A binder for Rof, a transcriptional antiterminator from Gammaproteobacteria, had to cover a chemically mixed surface. One helix displayed a cysteine, a tyrosine, a leucine and a methionine among glutamates, and the neighboring strands added more acidic groups. Burying the greasy side chains risked stripping water from the charged ones beside them. All structures and binding outcomes described here came from computation, with nothing measured at the bench.

The target sequence: MTDRPDNDDYRPISCERYAELELHIMHARRLRVAWRTPQGQHIDTLIPEDLHTRDGAEYLVARNRLGEAFIIRLDQLQRFRPL

The starting design, a 67-residue minibinder: MKKERSKEEEEALEQIIELMPLLKELLKLGLISKSKVKKIVRRLKRRYPRYGPIIDRFLEELMKELQ

Predicted structure:
């Protein structure tokens, strides 16, 4: 087991953005989401399902129209827009 | 706390306060369950531990009004 903290570079998003995600989850609102990981830029249309905290970071749990699951660290979200 | 009024902290509190009446409205309309509200409140308290007592008071008031 490593001695290094996981996600020590994570920075929490603003309360406003967190609350917006909570509202979109409550309403199952489809979102156009853009996010960036070390592997590159990602864009999809997702239905947000939950917020999850693990290893010191917060994640959006979401699915696309094909039912594929996505778990996106909140500070990697660049933009999300309700459709 | 003297300097706890940072812009970020004040904005966080305002957003939390604004979310509570919305949860109340959705619960009264039957669009969201009591268990879902408790889950959201738990996430908010974990995310903003400094505002835990205020969040608890809002939840208590909300549950009283639904009785």
């Amino acid at each position: 087991m490593t001695d290094r903290p996981d996600n020590d570079d994570y920075r929490p998003i603003s309360c406003e953005r967190y609350a917006e995600l909570e509202l979109h989850i409550m309403h199952a609102r489809r979102l156009r989401v853009a996010w960036r990981t070390p592997q590159g830029q990602h864009i999809d249309t997702l239905i947000p399902e939950d917020l999850h905290t693990r290893d010191g970071a917060e994640y959006l749990v979401a699915r696309n129209r094909l039912g594929e699951a996505f778990i996106i660290r909140l500070d990697q979200l660049q933009r999300f827009r309700p459709l | 706390m003297k300097k706890e009024r940072s812009k970020e902290e004040e904005e966080a509190l305002e957003q939390i306060i604004e979310l509570m009446p919305l949860l109340k409205e959705l619960l009264k309309l039957g669009l969201i369950s009591k268990s879902k509200v408790k889950k959201i409140v738990r996430r908010l308290k974990r995310r903003y531990p400094r505002y835990g007592p205020i969040i608890d008071r809002f939840l208590e008031e909300l549950m009283k009004e639904l009785q």

The binder's first helix lay against the target's Cys15, Leu23 and Met26, while its second reached the target's Tyr18, Glu22, Asp50 and Glu58. Each variant was built on the best design so far, its parent.

Introducing Leu19 to Val, Ile32 to Leu and Tyr48 to Phe was predicted to lower binding. In the parent, binder Leu19 touched target Leu23, Ile32 touched target Met26, and Tyr48 hydrogen-bonded to the backbone of target Cys15. Phenylalanine lacks the hydroxyl for such a bond, but the variant could not be placed reliably on the target, and no single replacement could be blamed.

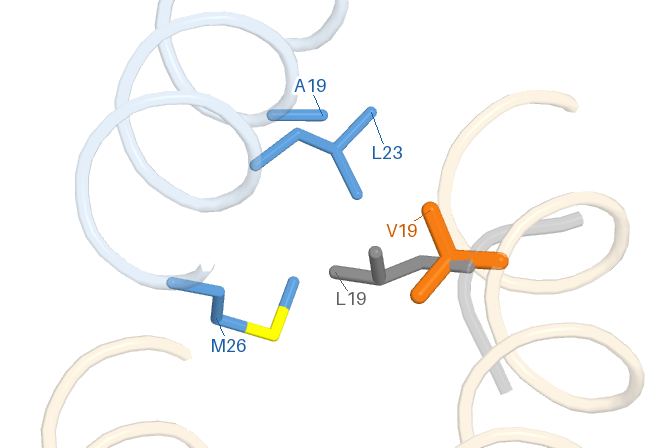
Leu19 to Val, overlaid on the parent's pose near target Ala19, Leu23 and Met26, with the old side chain gray, the new one orange and the target blue. Throughout, dashed lines are the polar contacts of just the one model drawn; the text follows the consensus of the predictions, so the two can differ.

Predicted affinity went up for the variant combining Leu19 to Val, Leu22 to Glu and Leu23 to Met. The binder's Val19 touched target Ala19 and Glu22 as well as Leu23. Its new Glu22 kept the old leucine's contact with target Leu23, reached Met26 and hydrogen-bonded to His27, while its Met23 stayed against target Met26. Elsewhere, binder Lys36 gained a hydrogen bond to the backbone of target Ile25, and Tyr48 lost its bond to Cys15. Broader packing with a polar partner for the histidine may have explained the gain, though the credit was shared. All three replacements were carried forward.

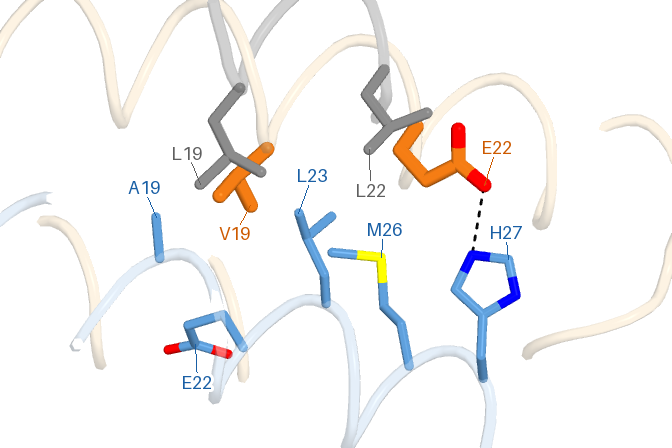
Leu19 to Val and Leu22 to Glu, with target Ala19, Glu22, Leu23, Met26 and His27.

With Arg43 to Phe, Arg46 to His and Arg47 to Leu, modelled binding seemed far weaker than the parent's. Binder Arg43 had formed salt bridges with target Glu22 and Asp50, Arg46 had rested on target Thr53, and Arg47 had engaged both target Glu58 and the Ile13 backbone. No dependable complex emerged, plausibly because so much positive charge had been withdrawn from an acidic patch.

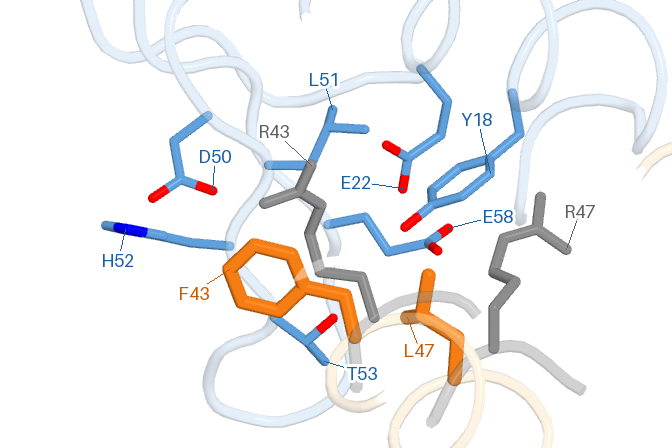
Arg47 to Leu and Arg43 to Phe, overlaid on the parent's pose near target Tyr18, Glu22, Asp50 and Glu58.

Introducing Ile40 to Val alone lowered predicted binding. Both side chains touched target Met26, but binder Lys36 lost its bond to the target's Ile25 backbone. Valine is one carbon shorter and may have filled the space beside the methionine less snugly.

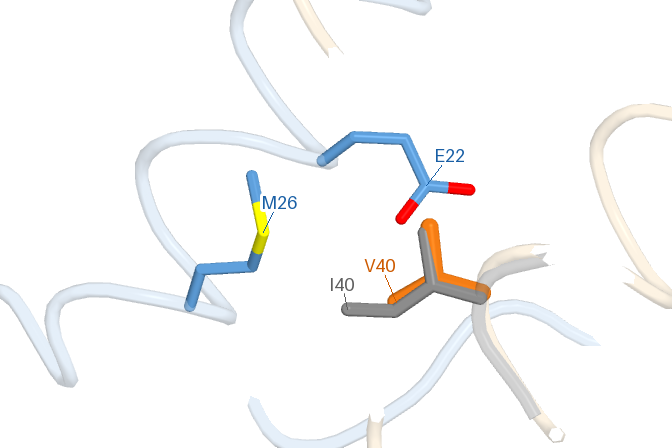
Ile40 to Val, with target Glu22 and Met26.

Computed affinity for the Lys39 to Phe variant went down. The lysine had formed a salt bridge with target Asp50, whereas the phenylalanine found no lasting partner. An uncharged ring apparently had little to offer that carboxylate.

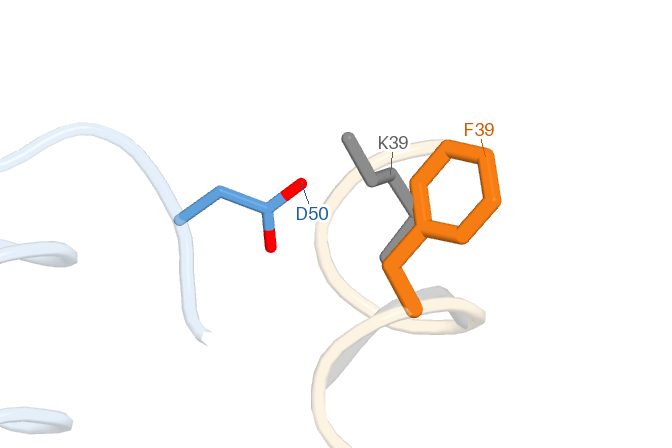
Lys39 to Phe, with target Asp50.

Predicted binding strength for the Ala12 to Asn variant seemed level with the parent's. Alanine had only grazed target Cys15, and the larger asparagine settled against it. The added contact brought no clear benefit, so the parent stayed.

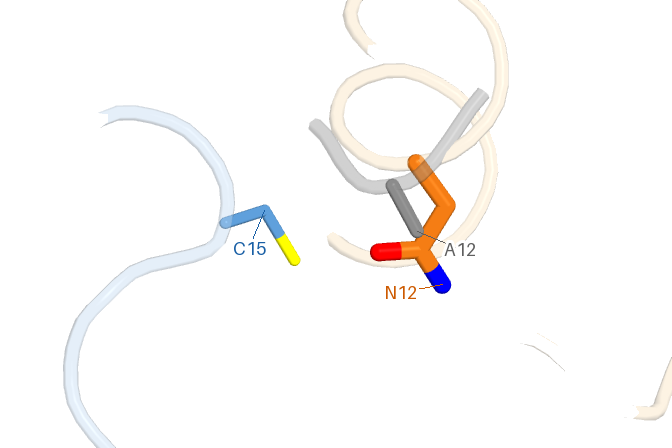
Ala12 to Asn, with target Cys15.

Introducing Ile40 to Ala, Arg43 to Thr and Arg46 to Glu was predicted to lower binding sharply, and the model found no convincing arrangement. Together they shrank the side chain against target Met26, removed the charge that paired with target Glu22 and Asp50, and put an acid where arginine had touched target Thr53. Lost packing and an unfavorable charge could both have contributed.

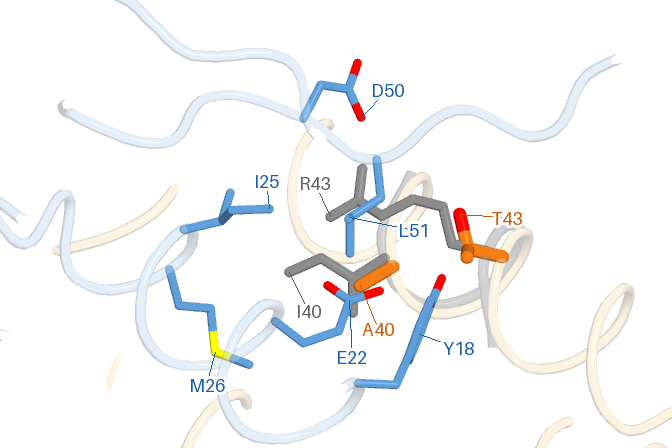
Arg43 to Thr and Ile40 to Ala, overlaid on the parent's pose near target Tyr18, Glu22, Met26 and Asp50.

For the variant with Ala12 to Asn, Glu18 to Arg and Tyr48 to Phe, predicted affinity rose. Binder Asn12 met target Cys15, Arg18 kept the glutamate's contact with target Leu23, and Phe48 touched target Tyr18 in addition to Cys15. Since Asn12 had made little difference alone, the other replacements or the combination probably mattered. Swapping an acid for a base may have suited this acidic target, although Arg18 formed no salt bridge with it. This variant became the parent.

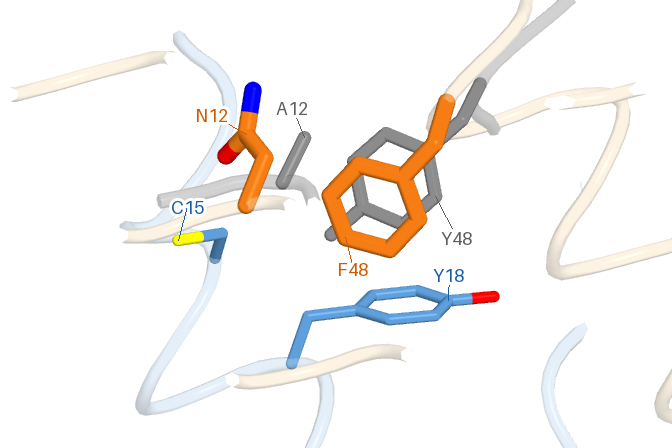
Tyr48 to Phe and Ala12 to Asn, with target Cys15 and Tyr18.

Modelled binding looked much weaker than the parent's with Gln15 to Asn, Leu26 to Met and Arg47 to Ile. The shorter Asn15 kept target Ala19 but lost Cys15 and Glu16, while the binder's Met26 preserved the leucine's contacts. Ile47 still touched target Tyr18, yet could supply neither the salt bridge to Glu58 nor the hydrogen bond to the Ile13 backbone. Binder Lys36 also let go of target Ile25. The missing arginine was a likely cause, though it was not tested separately.

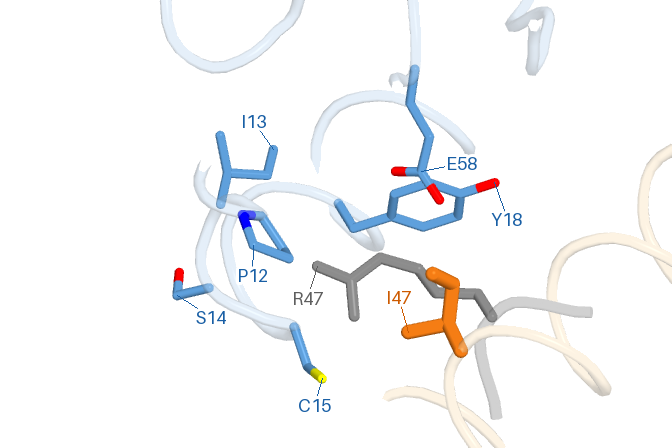
Arg47 to Ile, with target Ile13, Tyr18, Glu58 and nearby residues.

Introducing Met23 to Arg by itself greatly lowered predicted binding, leaving no trustworthy pose. Methionine, like the original leucine, had offered a nonpolar surface to target Met26. Burying a charge there was probably costly, however acidic the target was elsewhere.

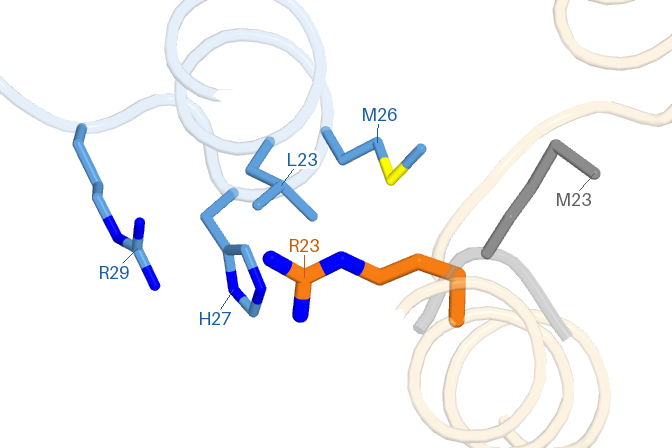
Met23 to Arg, overlaid on the parent's pose near target Leu23, Met26, His27 and Arg29.

Predicted affinity for the Leu26 to Ile variant stayed about the same. Either isomer lay against target Met26 and His27, suggesting some tolerance for shape. Binder Ile32 gained contact with target Met26 as Arg46 left target Thr53, and the parent was retained.

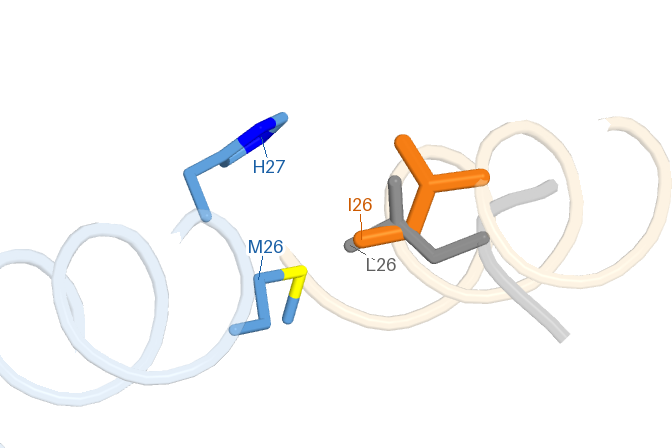
Leu26 to Ile, with target Met26 and His27.

Computed binding strength for the Phe48 to Ser variant seemed higher than the parent's. The ring had touched target Cys15 and Tyr18, whereas serine made no persistent contact. The first helix rearranged its contacts: binder Glu11 met target Cys15, Arg18 met target Ala19 and Val19 regained target Glu22, while Asn12 and Gln15 gave some up. A smaller loop residue may have let that helix seat differently, but the contacts alone did not explain the gain. Ser48 was carried forward.

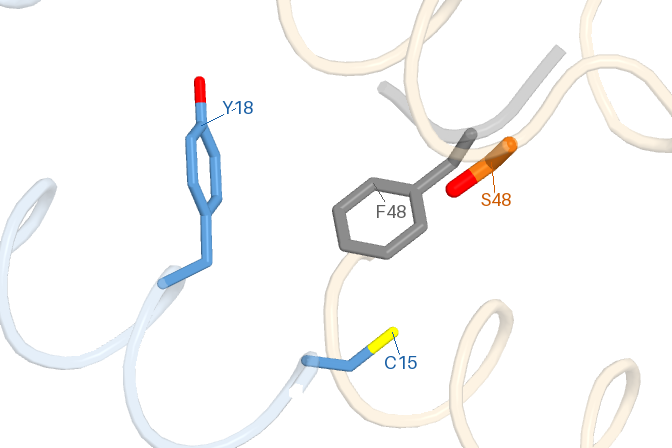
Phe48 to Ser, with target Cys15 and Tyr18.

Introducing Arg18 to Glu, Ile40 to Asn and Arg46 to Pro was predicted to weaken binding severely, and no reliable complex formed in the model. The old side chains had touched the target at Ala19, at Glu22 and Met26, and at Thr53, respectively. Each replacement carried a possible cost: more negative charge, a polar amide against methionine, and a proline within a helix.

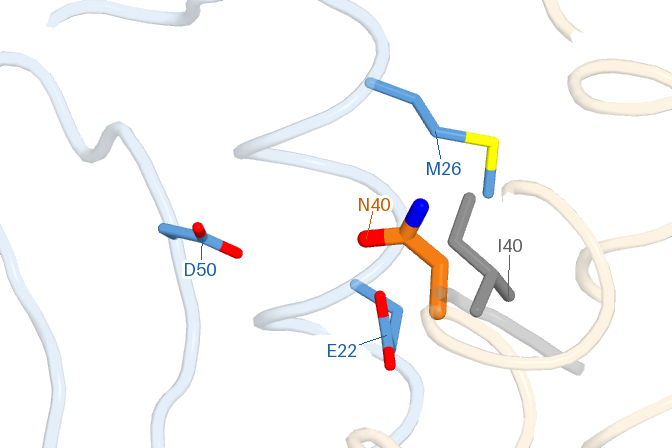
Ile40 to Asn, overlaid on the parent's pose near target Glu22, Met26 and Asp50.

Expected affinity for the Gln15 to Leu variant held roughly steady. Leucine kept the glutamine's contacts with target Cys15 and Tyr18 and added Ala19, while binder Arg18 and Ile40 each lost a contact. The amide was apparently dispensable, but the replacement was not adopted.

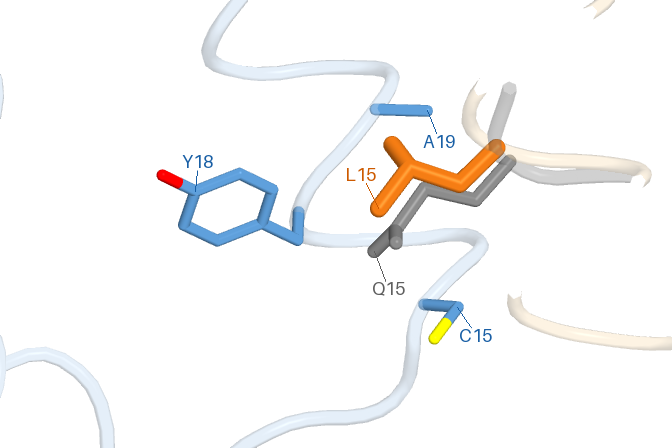
Gln15 to Leu, with target Cys15, Tyr18 and Ala19.

Modelled binding for the Ile32 to Leu variant seemed on a par with the parent's. Isoleucine in this loop only brushed target Met26, and leucine made fuller contact. As at position 12, closer packing did not translate into a gain, and the parent stayed.

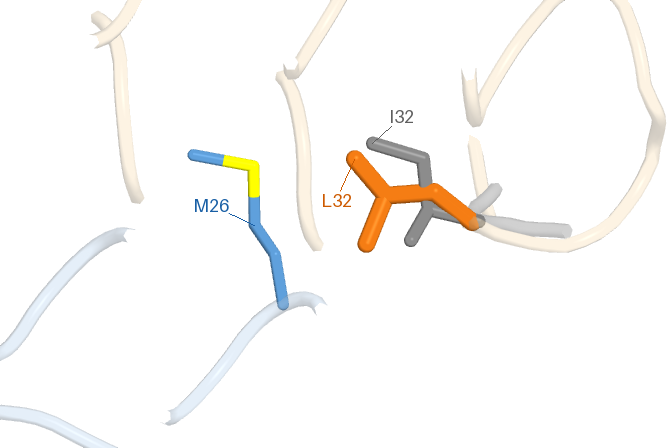
Ile32 to Leu, with target Met26.

Introducing Glu11 to Phe, Arg18 to Ile and Arg43 to Leu cut predicted binding drastically, with no credible placement on the target. Binder Glu11 and Arg18 had simply rested on target Cys15 and Ala19. Arg43 had done much more, pairing with target Glu22 and Asp50 and hydrogen-bonding to Tyr18 and the Leu51 backbone. Leucine could form none of those bonds, making it the leading suspect among the three.

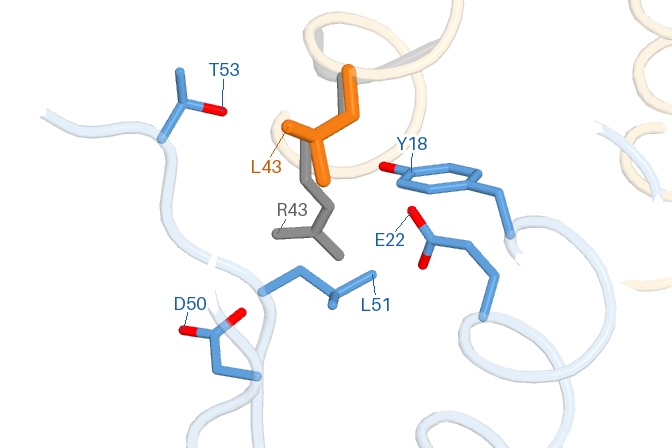
Arg43 to Leu, overlaid on the parent's pose near target Tyr18, Glu22, Asp50, Leu51 and Thr53.

Predicted affinity for the Asp56 to Gln variant fell. Neither side chain, on the binder's third helix, made steady contact with the target. Binder Lys36 regained its bond to the target's Ile25 backbone and Arg46 left target Thr53, but these shifts offered no clear explanation.

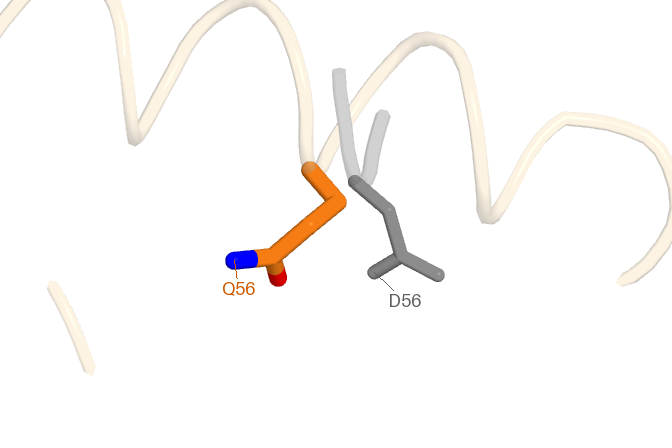
Asp56 to Gln, with no target residue close enough to be drawn.

Computed binding strength for the Leu44 to Phe variant seemed lower than the parent's. The leucine no longer made steady target contact in the parent, whereas the ring reached target Tyr18, Ala19 and Glu22. Binder Val19 lost the latter two, and Arg18 lost target Ala19, although Asn12 and Gln15 recovered contacts. The bulky ring may have crowded the first helix out of a better position.

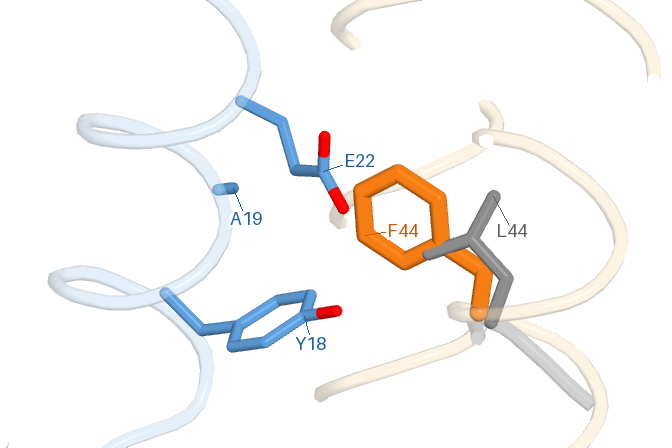
Leu44 to Phe, with target Tyr18, Ala19 and Glu22.

The best design overall was therefore the Ser48 variant, which also carried Asn12, Arg18, Val19, Glu22 and Met23. It was predicted to bind far better than the starting design, with a confidently modelled interface.

The final sequence: MKKERSKEEEENLEQIIRVMPEMKELLKLGLISKSKVKKIVRRLKRRSPRYGPIIDRFLEELMKELQ

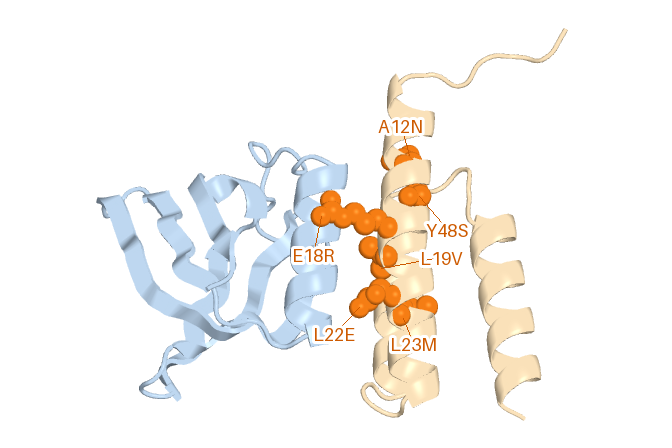
The whole final complex, with the target pale blue, the binder pale orange and the side chains that differ from the start as orange spheres.

The predictions favored a binder that met each part of this site with its own chemistry. On the second helix, that meant long, positive side chains: Lys39 for target Asp50, Arg43 for target Glu22 and Asp50, and Arg47 for target Glu58, with both arginines also bonding to the target's backbone. Every variant lacking one of these fared worse, although only Lys39 was replaced alone. Around target Met26, the predictions favored medium-sized nonpolar residues, namely Met23, Leu or Ile at 26, and Ile40. The binder's Val19 against target Ala19 and its Glu22 beside target His27 belonged to a favored combination, and small Ser48 was preferred to phenylalanine. The changes to avoid, by these predictions, were stripping positive charge from the acidic patch, putting arginine at 23, shrinking position 40 and forcing a ring into position 44.